Designing a minibinder against 2-oxo-4-hydroxy-4-carboxy-5-ureidoimidazoline decarboxylase from Micromonosporaceae

Target sequence: MATISASGHTLDSFNTAPPDRAARDLLACCAVPAWASALVDRRPYPDLGVLLAVADAALAALSWEEVASALAAHPRIGERPAGADRESAWSRREQAGVADADTRTRAELAVANREYEARFGHLFLIFASGRTDTELLAAARRRLRNDDETERRVVHQELRRIARLRLERLLTDDPAESPVRGAVDPGGLRGAGGPGHG

Starting binder sequence: QRKLTRKQFIAFVESIQEYIQDSIQYLKSSNLSPKERRKRRRRIKRSADFLLPFIEDNKDSSGLSFSSFEVYFDFDDDNFDFDFKFKFKR

The predicted pose of the binder on its target:
């Protein structure tokens, strides 16, 4: 029988998983098959930091078309998916800052989402983890003023931040010591991308 | 084996180089125990061992052009030196 102390998600577990399972786990982090496939093909990774760097480099190299295809896997800010699957749970955690937003703020976010989608033709994507409802609303309104090229670059960067956080979560459910994690450690968790959950 | 585009290869090399350089800086600037410093030196070496063969295998196979590419490691006692040069032909 399996041991009771085994972690369910480690770098070693990811490195040795069947390719189809590893790819599915990666698609929950970023829904671009070419990105997931590229990461699976380069296993095994010698440490988490290398995996995170390879993952981000592959994300940075995505075409706009690939970035846009990934947007469909994300809920609109202010919408909370109810599913029990890992991706839905991650989306709910990422939006913790709007979980207690009052009715007016939720309505303003819905308006901002509609205006953004009308302007740009795709969903408003933002790395929401650690941000308040006020910050998210202000970001949506500010980004409405961007031209298309600028906004595409911003969306691309936000996708990279989300994917990194999710990949860290995929591989980090070990309750290891935190002090190095609280400092900037390029081989550790929580990269330079953005604020953590508050 | 999947071939990288020029853009993908450049992004990969720059990102891994940045990671290794940041790791070396963290090792040099942090007050780590000798045991923890040895563990981090080994991690940096494994990361370089992952990167270097990949670079050598891919630099010419996808239409990529370089004028030079050099990486040096020096594992002296309490020093760890890393020199990384990367140039494109234009």
């Amino acid at each position: 029988m399996a041991t009771i102390s085994a972690s369910g998600h480690t770098l070693d577990s990811f490195n040795t998983a069947p390719p189809d399972r590893a790819a599915r786990d990666l698609l929950a982090c970023c829904a671009v098959p070419a990105w997931a496939s590229a990461l699976v093909d380069r296993r095994p990774y010698p440490d988490l930091g290398v995996l995170l760097a390879v993952a981000d480099a592959a994300l940075a190299a995505l075409s706009w078309e690939e970035v846009a295809s990934a947007l469909a896997a994300h809920p609109r800010i202010g919408e909370r998916p109810a599913g029990a699957d890992r991706e839905s749970a991650w989306s709910r955690r990422e939006q913790a800052g709007v979980a207690d937003a009052d009715t007016r703020t939720r309505a303003e976010l819905a308006v901002a989402n509609r205006e953004y989608e009308a302007r740009f033709g795709h969903l408003f994507l933002i790395f929401a983890s650690g941000r308040t409802d006020t910050e998210l609303l202000a970001a949506a309104r500010r980004r409405l003023r961007n031209d298309d090229e600028t906004e595409r670059r911003v969306v691309h960067q936000e996708l990279r931040r989300i994917a990194r956080l999710r990949l860290e979560r995929l591989l980090t459910d070990d309750p290891a010591e935190s002090p190095v994690r609280g400092a900037v450690d390029p081989g550790g968790l929580r990269g330079a991308g953005g604020p953590g959950h508050g | 084996q999947r071939k990288l585009t020029r853009k993908q290869f450049i992004a990969f090399v720059e990102s891994i180089q940045e990671y290794i350089q940041d790791s070396i800086q963290y090792l040099k600037s942090s007050n780590l125990s000798p045991k923890e410093r040895r563990k981090r030196r080994r991690r940096i070496k494994r990361s370089a061992d992952f990167l270097l063969p990949f670079i050598e295998d891919n630099k010419d196979s996808s239409g990529l052009s370089f004028s030079s590419f050099e990486v040096y490691f020096d594992f002296d006692d309490d020093n760890f030196d890393f020199d990384f040069k990367f140039k494109f032909k234009r």

All structures here were modeled, so every effect on binding is a prediction and not a measurement.

Round 1. The starting design served as the reference and received two edits, R2Y in the binder's N-terminal loop and D81E in its second strand. Neither old residue had a lasting contact with the target. The result was a large predicted gain, and this variant became the reference. Y2 lay against A34, S37 and A38 on a target helix, and its backbone hydrogen-bonded to the target's D41 and R42. Binder L4 also picked up target R42, and binder Y19 settled against target D47. E81 stayed out of the interface. A flat ring can cover small side chains well, so Y2 was the likelier contributor, although the edits were not tested separately.

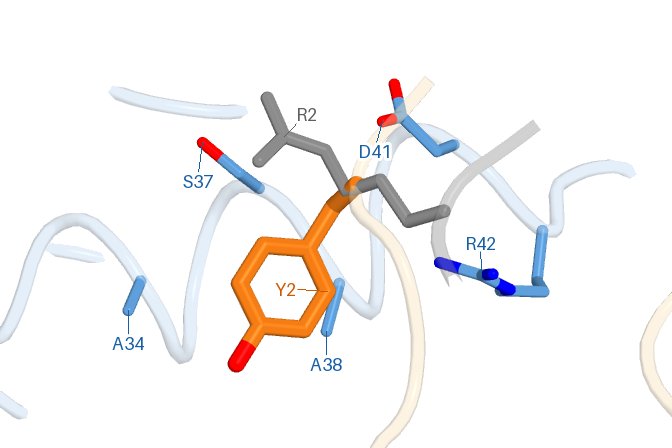
R2Y beside target A34, S37, A38, D41 and R42, with the old side chain in gray, the new one in orange and the target's residues in blue. Here and below, any dashes link polar atoms that lie close in one sampled model; the discussion ignores those that don't recur across predictions.

Round 2. Y2I and Y19I replaced two tyrosines with isoleucine. Y2 held the contacts just described, while Y19, in binder helix 1, hydrogen-bonded to target D47 and rested against D47, G49, V50, P186 and G187. The variant came out about level in the prediction, and the reference was kept. The binder moved, with I2 meeting the target's A38 and A58 and I19 retaining only G49 and V50. New contacts, including binder L4 with target A57 and binder F12 with target A53, may have compensated for those lost.

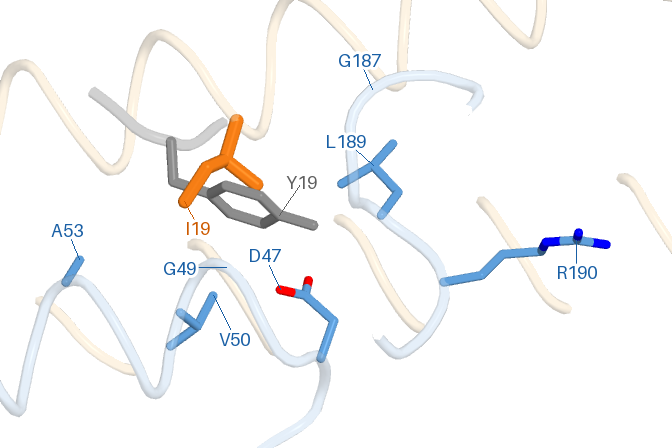
Y19I with target D47, G49, V50, A53 and G187 among the residues drawn.

Round 3. Both Q8A and S23N fell in helix 1. Q8 had leaned on target A61, and S23 had only grazed target P186. This pair scored far below the reference in the prediction and was dropped. A8 hardly reached A61, and N23 merely brushed P186 and G187. Binder Y2 lost target S37 and its backbone hydrogen bonds to D41 and R42. Shortening residue 8 may have loosened that end of the interface, but N23 could not be excluded as a cause.

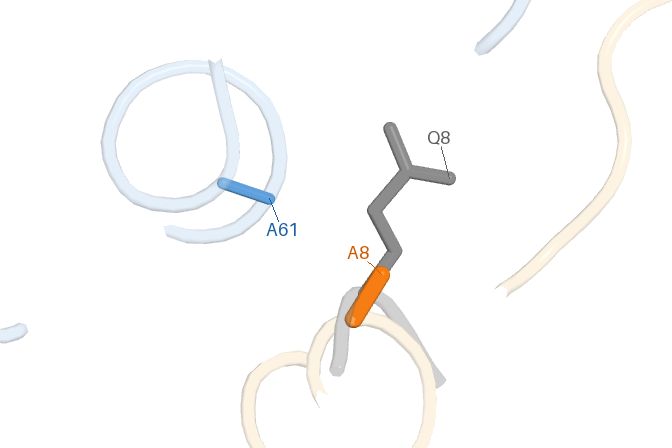
Q8A next to target A61.

Round 4. R46V and F54N changed binder helix 2, where R46 had lightly touched target P46 and F54 had rested on target R42. A large predicted loss followed, and neither edit was retained. The model could not place the binder reliably, so there were no new contacts to read. Asparagine lacks the broad face that phenylalanine can lay along an arginine, and valine is less favorable in a helix than arginine. Either change could have mattered.

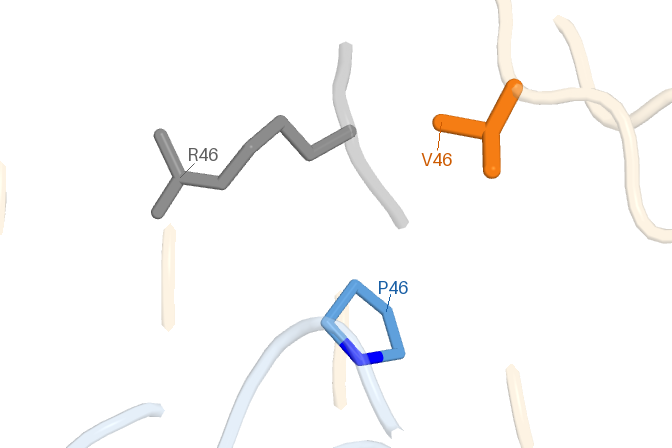
R46V near target P46, with the variant laid onto the earlier design's pose.

Round 5. The edits were Q8N and Y19W, both in helix 1. Q8 had contacted target A61, and Y19 had bridged the target's D47 region and its P186–G187 loop. The variant came out far behind in the prediction and was set aside. No trustworthy binding arrangement emerged. Tryptophan is bulkier than tyrosine and lacks the hydroxyl that could bond to D47, while asparagine has less reach than glutamine. Both were plausible explanations, and this round could not separate them.

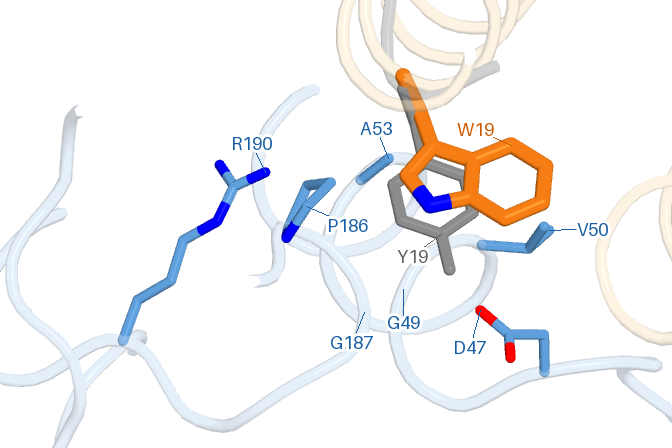
Y19W among target D47, G49, V50, P186 and G187, with the variant laid onto the earlier design's pose.

Round 6. L4K altered the N-terminal loop, and A11V altered helix 1. L4 had lain against target R42, whereas A11 had just skimmed target A57. Together they produced a large predicted loss, leaving the reference unchanged. V11 made fuller contact with A57, but K4 found no stable partner, and binder Y2 lost the target's A34, S37 and the hydrogen bond to D41. A positive lysine was probably a poor neighbor for R42, though the larger residue at 11 might also have disturbed the fit.

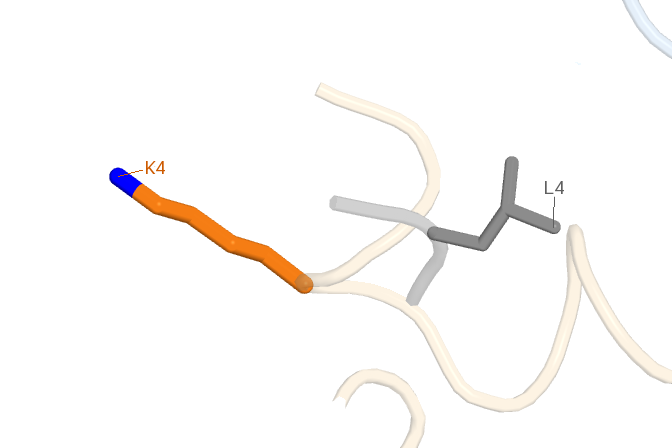
L4K, with the old binder laid onto the new pose and no target residue close enough to be drawn.

Round 7. F12Y was made alone. In helix 1, F12 had covered the target's V54, A57 and A58. The variant scored far below the reference in the prediction and was discarded, and its position on the target could not be modeled with confidence. Since only a hydroxyl had been added, the likely inference was that this nonpolar patch offered too little room for the group, or no hydrogen-bond partner to repay its burial.

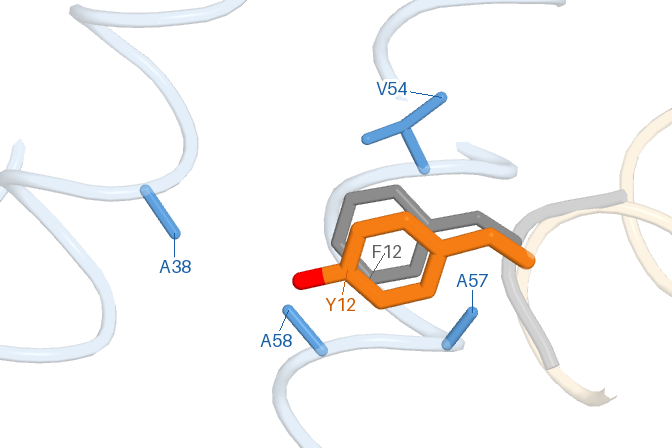
F12Y with target A38, V54, A57 and A58.

Round 8. F12A was paired with S29T, also in helix 1. F12 had occupied the patch formed by target V54, A57 and A58, while S29 had no regular contact with the target. The predicted loss was large, and the reference stood. Again the model found no dependable placement. Alanine probably left too little hydrophobic surface to cover the patch, although a contribution from T29 remained possible.

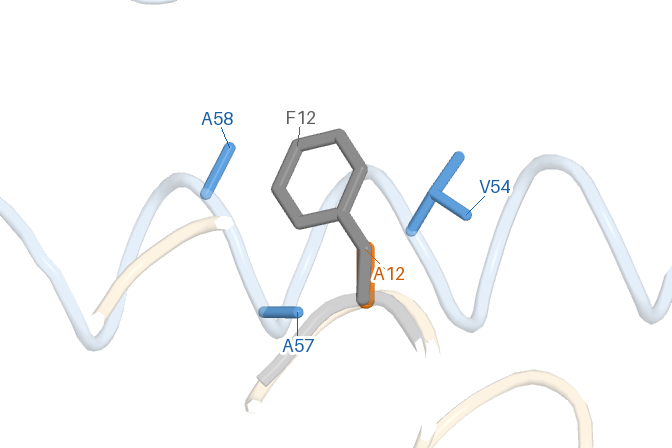
F12A facing target V54, A57 and A58, with the variant laid onto the earlier design's pose.

Round 9. Y2E was combined with S15A. Y2 had bound along the target helix from A34 to R42, and S15, in helix 1, had touched target A53 and hydrogen-bonded to its backbone. The prediction showed essentially no change, so the reference stayed. E2 only brushed the target's A34 and R42, A15 kept the contact with A53 without the hydrogen bond, and binder Y19 lost target G187. Either both edits mattered little or their effects cancelled.

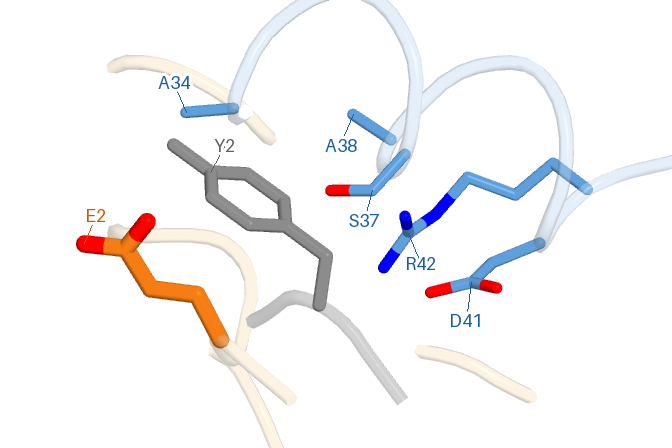
Y2E alongside target A34, S37, A38, D41 and R42.

Round 10. L4F in the N-terminal loop and F54H in helix 2 changed two residues that had both rested on target R42. The pair came out behind in the prediction and was not kept. The binder sat differently: H54 still met R42, but F4 lay on the target's A57 and A61. Binder Y2 lost target A34, S37 and the hydrogen bond to D41. The larger ring at position 4 may have drawn the loop away from its site, though the more polar ring at 54 could also have cost something.

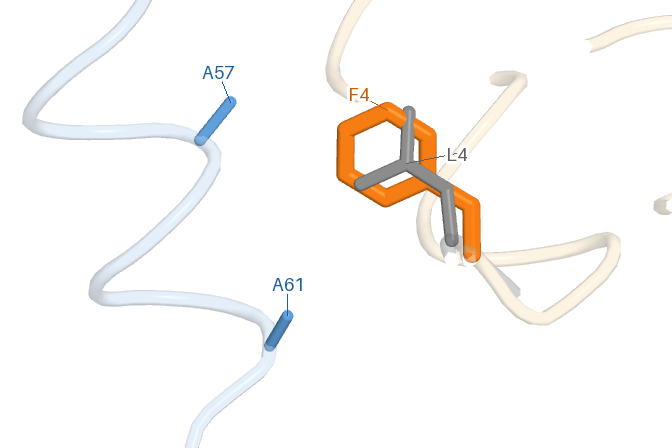
L4F with target A57 and A61, the old binder laid onto the new pose.

Round 11. The single edit S30L fell in the loop after helix 1, where serine had no consistent target contact. It brought a large predicted loss and was rejected. L30 made no lasting contact either, yet the binder was repositioned. Its Y2 and L4 met target A61, and Y2 gave up S37, A38 and the hydrogen bond to D41. Contacts at position 30 did not explain the result; an effect on the binder's own loop shape was one possibility.

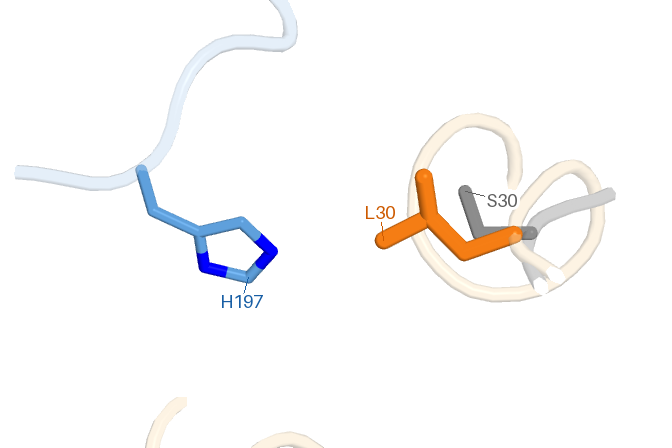
S30L and target H197, with the old binder laid onto the new pose.

Round 12. L4F was tried with S47K in helix 2. L4 had contacted target R42, and S47 had sat at the margin of target P46, D47 and V50. The variant scored below the reference in the prediction and was dropped. In an altered pose, F4 met target A61, and K47 lay against V50 with no salt bridge to D47. Binder Q8 and S15 gained hydrogen bonds to target A61 and D56, respectively, but Y2 lost those to D41 and R42. As in round 10, F4 accompanied a displaced N-terminal loop, which suggested, without proving, that leucine fitted better.

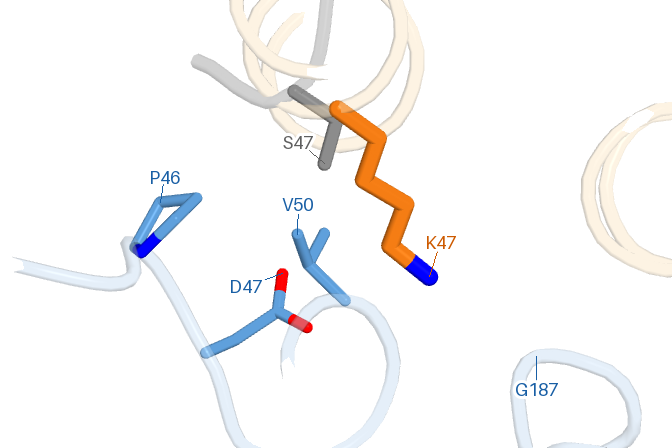
S47K near target P46, D47, V50 and G187.

Round 13. S15A was made on its own, replacing the helix 1 serine that touched target A53 and hydrogen-bonded to its backbone. The variant came out ahead in the prediction and became the reference. A15 still sat against A53, without the hydrogen bond. Alanine favors helices and puts no polar group against a nonpolar neighbor, which probably outweighed the lost bond. In hindsight, this suggested that Y2E had cancelled a benefit from A15 in round 9.

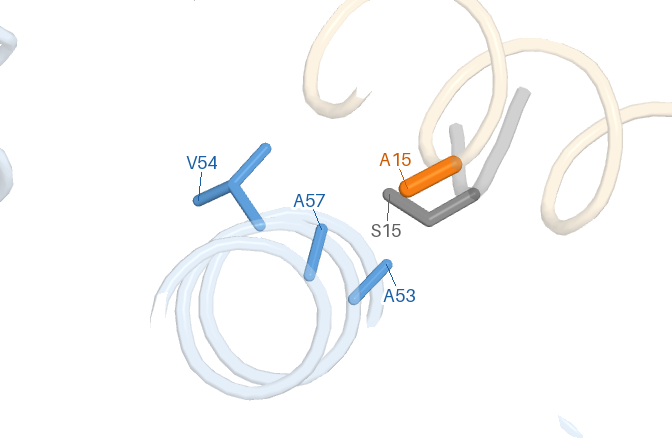
S15A beside target A53, V54 and A57.

Round 14. Y19I and S23N were introduced together in helix 1. Y19 had hydrogen-bonded to target D47 and contacted G49, V50, P186 and G187, while S23 had grazed P186. The outcome was a predicted loss, so the reference remained. I19 kept only G49 and V50, and N23 scarcely reached D47. As the binder moved, its I16 gained target V50, but its Y26 lost target V184 and D185, and its Q1 lost target D41. Isoleucine apparently could not span both target regions as tyrosine had. Because Y19I had been tolerated alongside Y2I in round 2, however, its cost may have depended on context, or N23 may have been responsible.

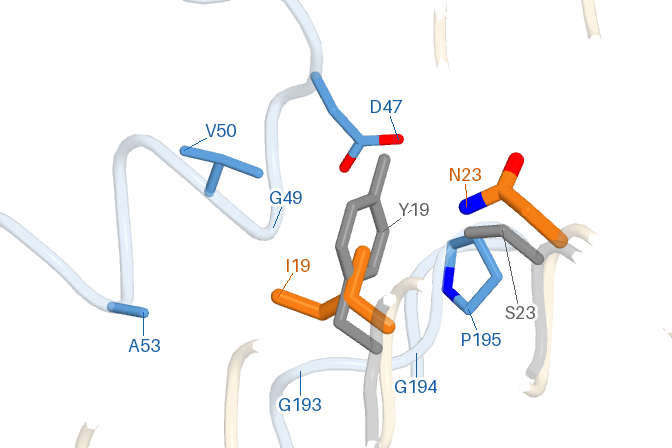
Y19I and S23N with target D47, G49, V50 and A53 among the residues drawn, the old binder laid onto the new pose.

Round 15. Q8E and F12I both changed helix 1. In the current reference, Q8 had no persistent target contact, and F12 lay on target V54 and A58. The variant scored above the reference in the prediction and replaced it. E8 rested against target A61, and I12 covered V54 and A57, while binder Y26 lost target V184. Isoleucine plausibly supplied the nonpolar bulk that alanine lacked, without tyrosine's length or hydroxyl. Glutamate preserved glutamine's reach, unlike alanine or asparagine. The gain could not be assigned to either edit alone.

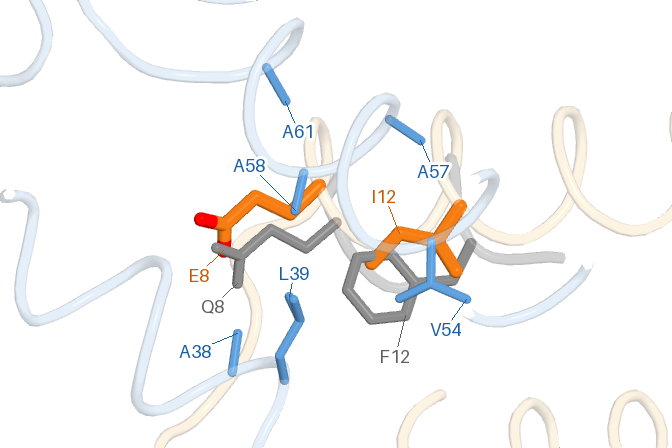
F12I and Q8E with target A38, V54, A57, A58 and A61 among the residues drawn.

The round 15 variant was the best design overall, carrying R2Y, Q8E, F12I, S15A and D81E. It scored far above the starting design in the prediction, and its interface was modeled with confidence.

Final binder sequence: QYKLTRKEFIAIVEAIQEYIQDSIQYLKSSNLSPKERRKRRRRIKRSADFLLPFIEDNKDSSGLSFSSFEVYFDFDDDNFEFDFKFKFKR

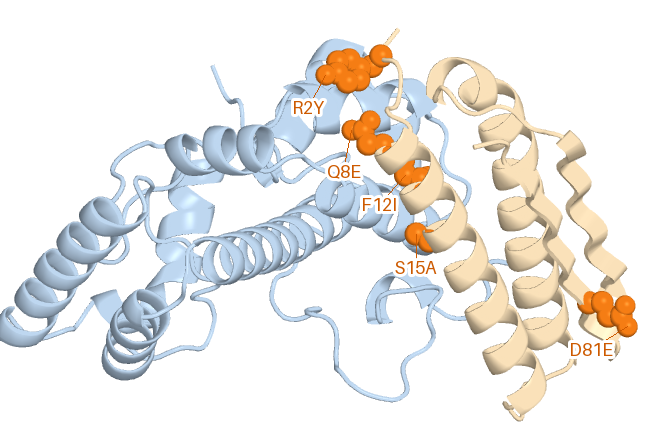
The whole final complex, with the target in pale blue, the binder in pale orange and the side chains that differ from the start as orange spheres.

Against this target, the predictions favored a nonpolar face on binder helix 1 over the target's A53, V54 and A57. That meant a small alanine at 15 and a substantial hydrophobic residue at 12, with I12 in the best design. A longer side chain at 8, such as glutamate, reached target A61. In the N-terminal loop, the favored combination was Y2 lying on target A34 and S37, its backbone bonded to D41 and R42, with L4 against R42, although other residues at 2 were tolerated in paired edits. Tyrosine at 19 offered both a ring and a hydrogen bond, joining the target's D47–V50 stretch to P186 and G187.

Helix 2 supplied an aromatic F54 against target R42 and a small polar S47 bonded to target D47. Binder F50 on target Y45, P46 and V50, binder Y26 on target D185 and P186, and the salt bridges from binder R40 and R43 to target D185 completed the main interface, but these positions were never varied.

The clearest edits to avoid, on these predictions, were F12Y and S30L, each costly alone. Evidence from pairs also argued, less firmly, against alanine at 12, shorter residues at 8, lysine or phenylalanine at 4, tryptophan at 19, asparagine at 23 and more polar residues at 54. Variants that broke Y2's backbone hydrogen bonds often fell behind in the prediction, even when they gained contacts elsewhere.